The target is a DUF503 domain-containing protein from Gemmatimonadota.

Target sequence: MVFAVTTWDLHLNGCRTLKDKRRVLKSIKDRLHQQFNVSVAETDHHDLWQRAELTAGVVSRDRRHAEEVLAAADRLVAGNGSARIIDSTTSYL

Starting nanobody, numbered sequentially along its chain: EVQLVESGGRLVRTGGSLRLSCAASGFTFSIYVMGWFRQAPGKEREVVAAIVPKSGFTWHADFVKGRFTISRDNAKNTVYLQMNSLKPEDTAVYYCAAASSGSGTEYADYWGQGTQVTVSS

Predicted complex (target, then binder):
């Protein structure tokens, strides 16, 4: 068993209010939870409307499977039209 | 030389509490993901909890959620596992582990030697 964690730094180019941001992040988090067995939280930029940091963690049977899950999660986040990934980092335990 | 040294494992009663510590040295603790693993006799090693640097994001396995809490103190280069409401099935050797971003082919960069936790009925 391995633990993998990824952190996304996001620009939310369509958001004009905190309500807009909460809606976009809720959509992303809900879809991640629906498709993957992950824990996900906003971990920085809480007071900015057009910026967010999301962190997601997953346990997997091996590193290859964890990489596949996080690559698919990355595509899901990148595919949201209201968010753009500025940077991401990943660690494996 | 890198060292991870676990401490605090002992015999406790069911329903009891225990805090494990892992003192780290020889690397830049503040930029490493830290985790606790456990292995019971005849079972595969399993992930218990993890904590990322900087943000302090934590993850806990479902089988310990609500009972165990991982935390870290970067000033002391130490990671903790607070264990409450202990059960006999929590009996295991508990290991501390550390990983940087982009770990090679290994699961973690560094491992401790473990500390025994025994929970009696």
């Amino acid at each position: 068993m391995v633990f993998a964690v990824t952190t996304w730094d996001l620009h939310l180019n369509g958001c004009r209010t905190l309500k807009d941001k909460r809606r976009v992040l809720k959509s992303i988090k809900d879809r991640l939870h629906q498709q993957f067995n992950v824990s996900v939280a906003e971990t920085d930029h809480h007071d900015l409307w057009q910026r967010a940091e999301l962190t997601a963690g997953v346990v997997s049977r091996d590193r290859r499977h964890a990489e596949e899950v996080l690559a698919a999660a990355d595509r899901l986040v990148a595919g949201n039209g209201s968010a753009r990934i500025i940077d991401s980092t990943t660690s494996y335990l | 030389e890198v060292q991870l040294v676990e401490s605090g494992g002992r015999l406790v009663r069911t329903g009891g509490s225990l805090r494990l510590s892992c003192a780290a040295s020889g690397f830049t603790f503040s930029i490493y993901v830290m985790g606790w693993f456990r292995q019971a006799p005849g079972k595969e090693r399993e992930v218990v909890a993890a904590i990322v640097p900087k943000s302090g994001f934590t993850w806990h396995a479902d089988f310990v959620k609500g009972r165990f809490t991982i935390s870290r103190d970067n000033a002391k280069n130490t990671v903790y596992l607070q264990m409450n409401s202990l059960k006999p099935e929590d009996t295991a050797v508990y290991y501390c582990a550390a990983a940087s971003s982009g770990s090679g082919t290994e699961y973690a960069d560094y491992w401790g030697q473990g500390t025994q936790v025994t929970v009696s009925s």

All structures and binding effects here are computed predictions, not laboratory measurements.

## Design 1: Framework and CDR3

Together, W59->N, A99->D and Y107->F are expected to weaken binding sharply relative to the starting nanobody, our first reference. The variant cannot be placed reliably on the target. In the reference, binder W59 rests on target F3 and V59, A99 on target L93, and Y107 on target V2. Bringing polar asparagine and charged aspartate to such hydrophobic partners is a plausible cost.

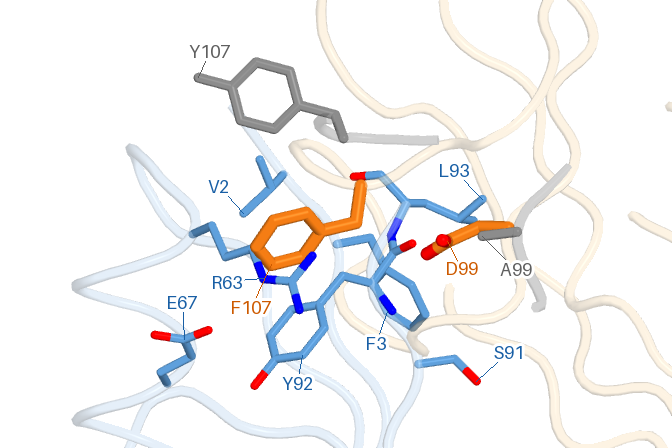
Y107->F and A99->D overlaid on the reference pose near target V2 and L93, with old side chains gray, new ones orange and target residues blue. Each close-up shows one of several predicted models, with close polar atoms joined by dashes; the text counts only contacts that most of the models share.

## Design 2: The middle of CDR3

For the S101->P, G104->D and T105->I variant, predicted binding strength falls steeply. No dependable pose emerges. Proline cannot make the hydrogen bond from binder S101 to the backbone of target T90, while the other mutations replace residues that only graze target R63. Their effects cannot be separated.

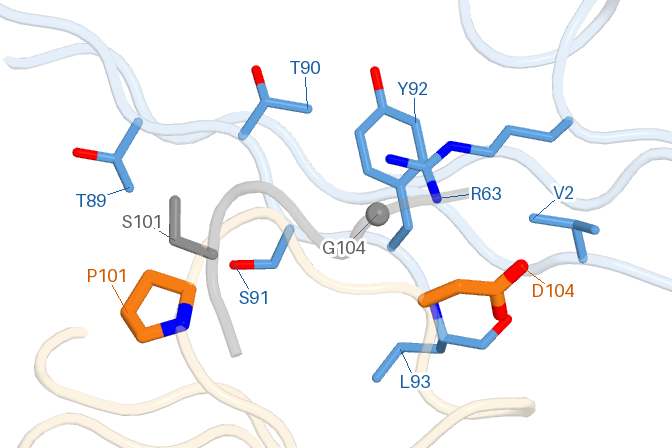
S101->P and G104->D near target R63 and T89 through L93.

## Design 3: Glycine, proline and valine

A99->G, S101->P and Y107->V yield a binder predicted to grip the target more firmly than the reference. Binder V107 keeps tyrosine's contact with target V2. G99 now only brushes target Y92 and L93, and P101 trades serine's hydrogen bond for light contact with target T89 through S91.

These sparser contacts don't explain the gain, though glycine and proline may reshape the loop. All three mutations carry forward.

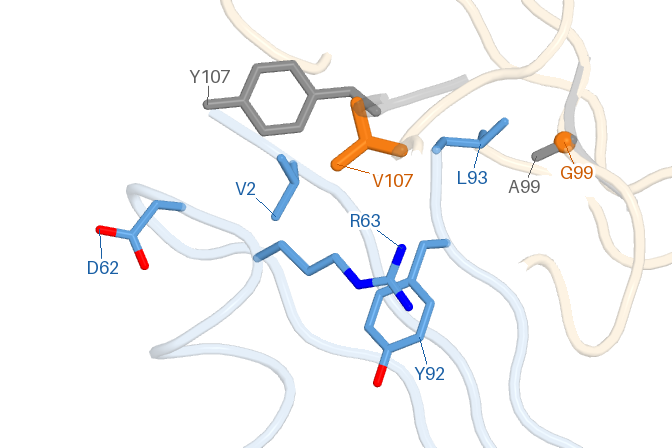
Y107->V and A99->G near target V2, Y92 and L93.

## Design 4: Late in CDR3

V107->Y with D109->S is expected to improve binding. The restored tyrosine lies against target R63, T90 and Y92, whereas valine touched target V2. Binder S109 skims target Y92, where aspartate had no lasting contact.

The ring's new setting may outweigh the loss of binder A108's packing on target L93 and binder G104's backbone hydrogen bond to target R63, although neither mutation is tested alone. This becomes the reference.

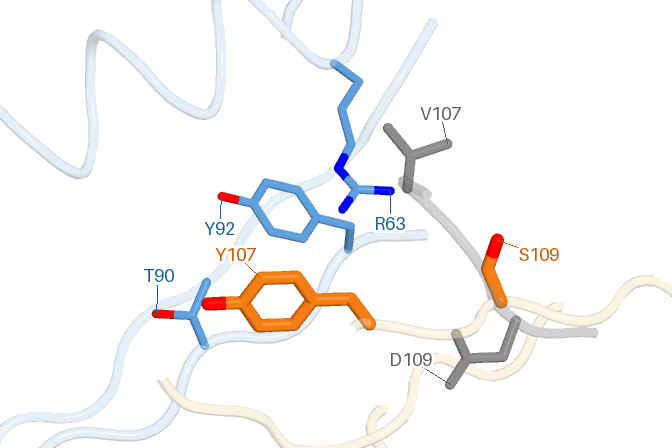
V107->Y and D109->S near target R63, T90 and Y92, with the old binder overlaid on the new pose.

## Design 5: Positions 102 and 103

With G102->D and S103->G, modelled binding strength drops. Binder G102 makes a backbone-to-backbone hydrogen bond with target T90, in a strand that aspartate only brushes. Position 103 loses its faint touch on target S88.

Binder S100's hydrogen bond to target S91 also disappears, as does packing of V33 on target V5 and Y107 on target T90, suggesting a wider shift.

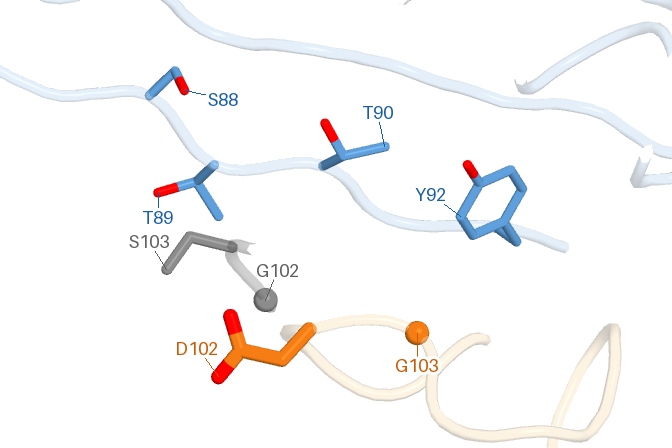
G102->D and S103->G beside target S88, T89, T90 and Y92.

## Design 6: Charges in CDR1 and CDR3

V33->E, S100->R and P101->V give a binder predicted to hold the target far less firmly than the reference. Binder E33 gains a hydrogen bond to target S91, but puts a charge among hydrophobic target F3, V5 and L93, probably a poor exchange for valine. R100 loses serine's backbone hydrogen bond to target S91. V101 settles against that same residue, while binder Y107 leaves target T90.

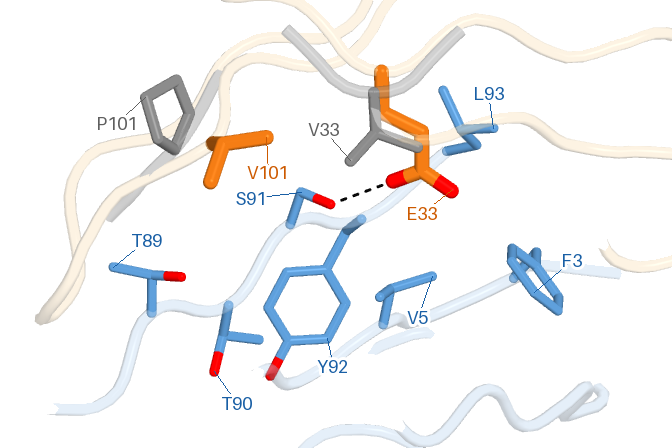
V33->E and P101->V near target F3, V5, S91 and L93.

## Design 7: Methionine at 59

W59->M is expected to weaken binding. Methionine keeps tryptophan's partners, target F3 and V59, and also reaches target S39, G57 and V58. Binder V33 picks up target F3 too. Touching more residues need not mean fitting better: a broad, rigid ring may suit this patch more than a flexible chain does.

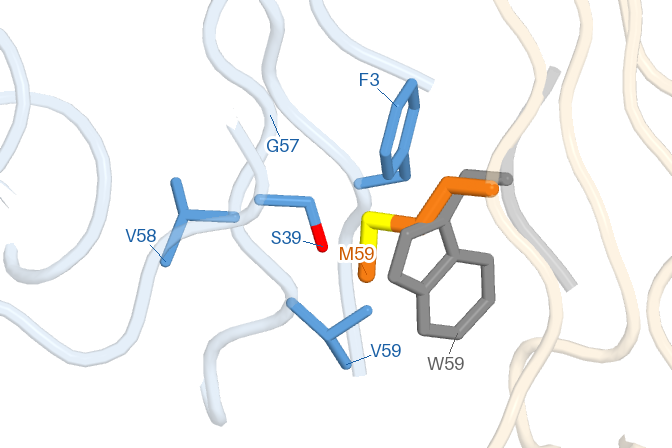
W59->M among target F3, S39, G57, V58 and V59.

## Design 8: Two CDR3 glycines

For the G102->A and G104->P variant, computed binding strength declines. Binder A102 keeps the backbone hydrogen bond to target T90 and adds packing there, while Y107 loses its contact with that threonine. Position 104 has no stable partner before or after. Replacing both glycines may restrict backbone shapes the loop needs.

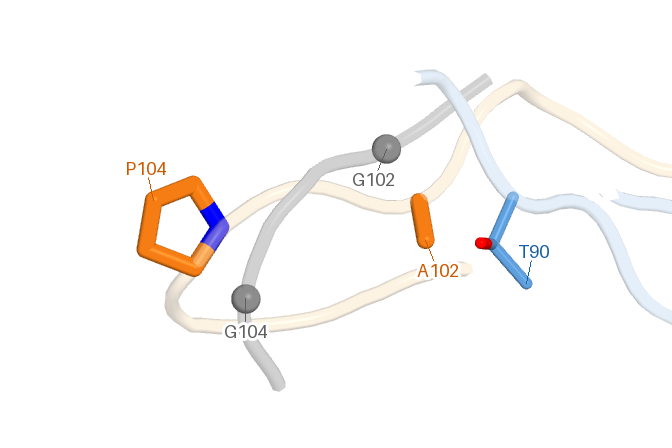
G102->A and G104->P with target T90.

## Design 9: Three added methyl groups

V52->I, S55->T and G102->A produce a looser predicted grip than the reference. Binder I52 keeps target V5 and adds target T55, while binder T55 stays on target T43. A102 preserves its backbone hydrogen bond, but Y107 again leaves target T90. G102->A is shared with design 8, which makes it a suspect without isolating it.

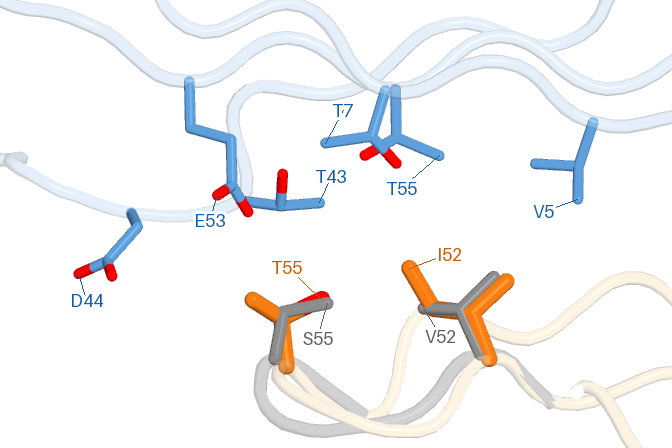
V52->I and S55->T near target V5, T43 and T55.

## Design 10: Glycine at 106

E106->G is expected to leave binding about as it is. Neither residue makes a lasting contact with the target, so the charge here seems to matter little. The reference keeps E106.

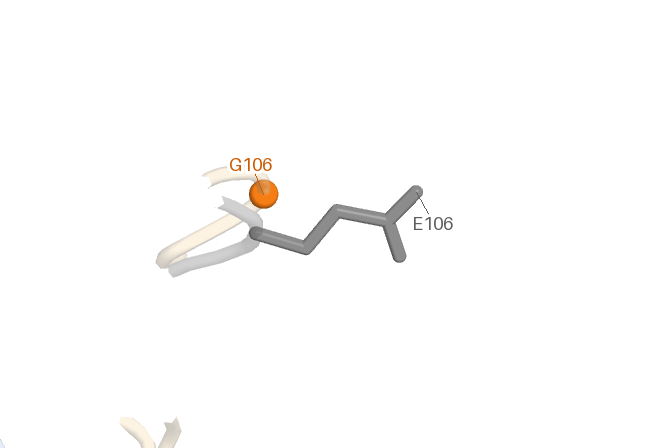
E106->G, with no target residue close enough to draw.

## Design 11: Serine at 29

For the F29->S variant, predicted binding strength grows. Position 29 has no stable target contact in either form, but nearby binder Y32 now packs against target V5 and T89 and hydrogen-bonds to target T7. Binder V33 gives up target S91.

Removing the bulky ring may let CDR1 settle differently on the target's strands. This design becomes the reference.

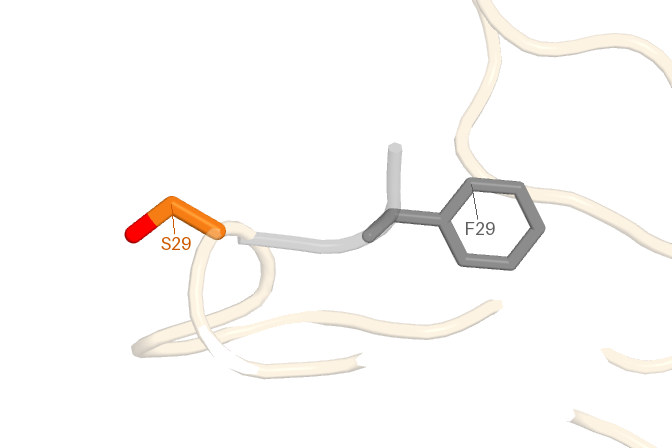
F29->S, with the old binder overlaid on the new pose and no target residue close enough to draw.

## Design 12: Positions 33 and 57

V33->A and F57->V yield a binder modelled to grip much less firmly than the reference. Binder F57 spans target A41, T43, T55, A56 and G57, but valine reaches only the threonines. A33 keeps target L93 while losing target F3 and V5, and binder V52 also comes off V5. Both replacements are hydrophobic, so the likely problem is too little bulk to cover the sheet.

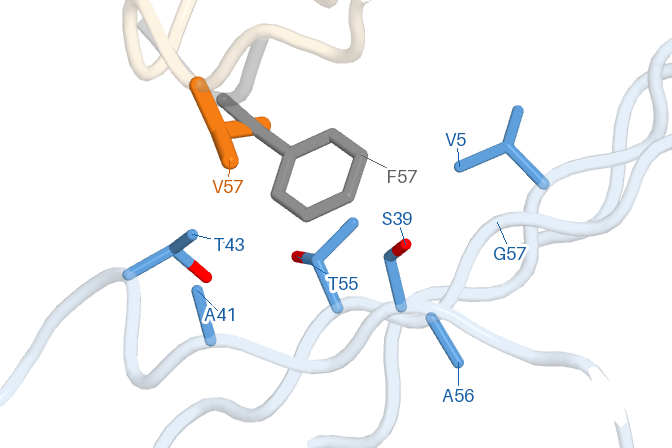
F57->V over target A41, T43, T55, A56 and G57.

## Design 13: Threonines in CDR1 and CDR2

Y32->T with F57->T is expected to weaken binding greatly. Of phenylalanine's partners, binder T57 retains only target T43. T32 hydrogen-bonds to target S91 but lacks tyrosine's packing and its bond to target T7. CDR3 loosens too: G99 and S100 lose their backbone hydrogen bonds to target S91, and P101 its packing on target T89.

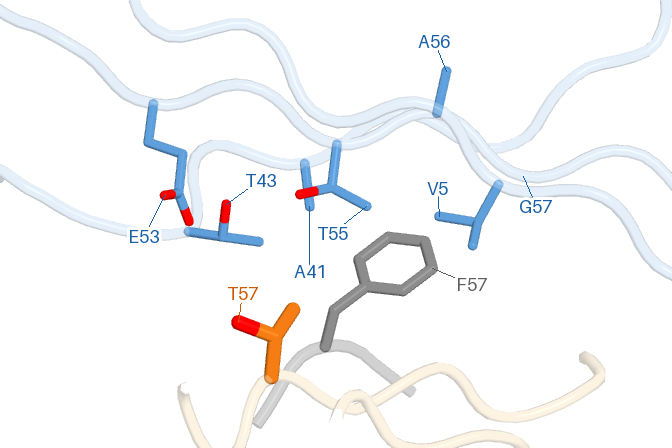
F57->T near target A41, T43 and T55.

## Design 14: Positions 32, 107 and 108

With Y32->N, Y107->H and A108->N, predicted binding strength holds roughly steady. Binder N32 trades tyrosine's wider reach for packing and a hydrogen bond at target S91. H107 keeps target Y92 but not R63, and N108 loses a faint touch on that tyrosine. The reference is unchanged.

As in design 13, binder Y32 and the G99 and S100 hydrogen bonds are gone, which points to F57->T as the likelier cause of that earlier drop.

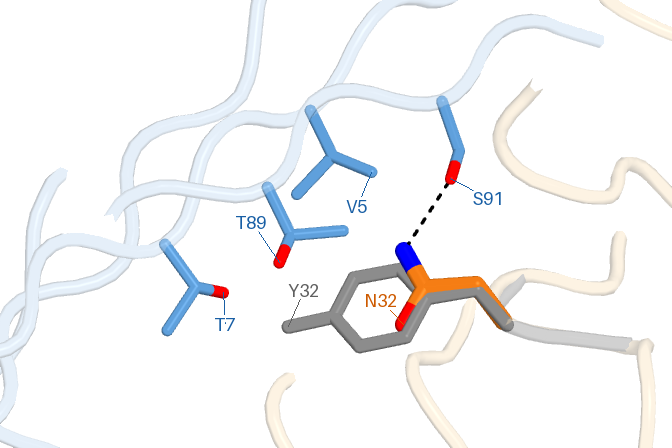
Y32->N near target V5, T7, T89 and S91.

## Design 15: Glutamate and methionine

F57->E and Y107->M make for a far weaker predicted grip than the reference. With no trustworthy pose, the new contacts are unknown. Glutamate probably fits poorly on the uncharged patch that binder F57 covers, and methionine removes the ring lying against target R63 and Y92.

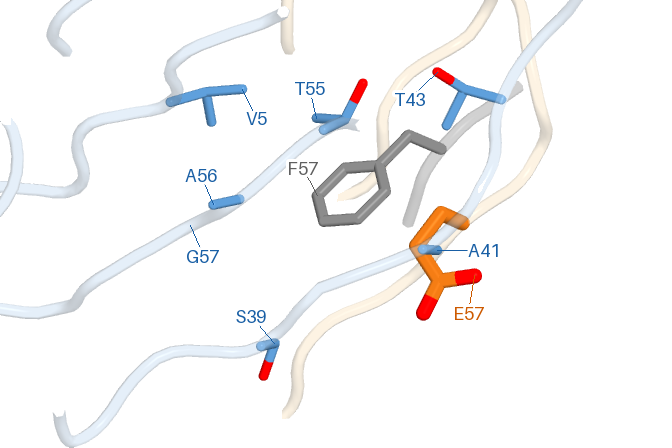
F57->E near target A41, T43, T55 and G57.

## Design 16: Positions 57, 59 and 109

F57->S, W59->Y and S109->W are expected to weaken binding severely. Again the pose is unresolved. Serine removes the ring over target A41 and its neighbors, tyrosine offers a smaller ring to target F3 and V59, and tryptophan adds bulk near target Y92. Any of these could contribute.

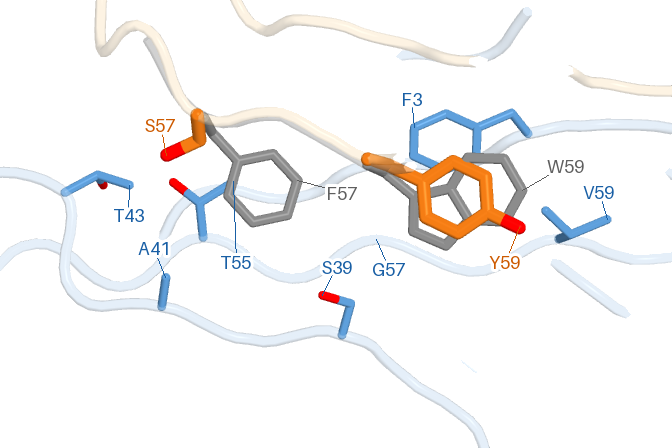
F57->S and W59->Y overlaid on the reference pose near target F3, A41, T43 and V59.

## What the target wants

The best design is design 11, which carries F29->S, A99->G, S101->P and D109->S. It has a confidently modelled interface and is predicted to bind far better than the start.

Final sequence: EVQLVESGGRLVRTGGSLRLSCAASGFTSSIYVMGWFRQAPGKEREVVAAIVPKSGFTWHADFVKGRFTISRDNAKNTVYLQMNSLKPEDTAVYYCAAGSPGSGTEYASYWGQGTQVTVSS

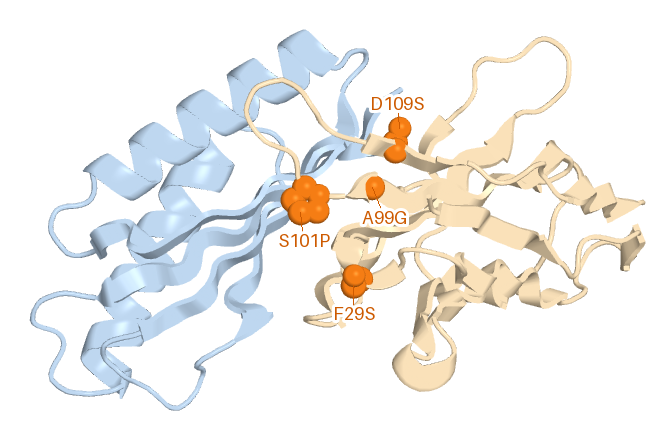
The final complex, with the target pale blue, the binder pale orange and side chains that differ from the start as orange spheres.

The predictions favor broad hydrophobic cover of the target's sheet. Binder V33, F37, V47, A50, V52 and W59 share the surface formed by target F3, V5, V59 and L93, with tryptophan preferred over methionine at binder position 59. Binder F57 covers the small residues around target A41 and G57. Every design replacing it fares far worse, though always alongside other mutations.

Along target T89 through Y92, they favor a CDR3 that bonds through its backbone, using small G99, S100 and G102, with P101 and Y107 packing alongside. In CDR1, serine is preferred to phenylalanine at 29, apparently by bringing Y32 onto the target. The tyrosines at 32 and 107 nevertheless look more replaceable than F57.

The predictions argue against charges facing the hydrophobic surface, smaller side chains at binder positions 33, 57 and 59, and replacing binder G102.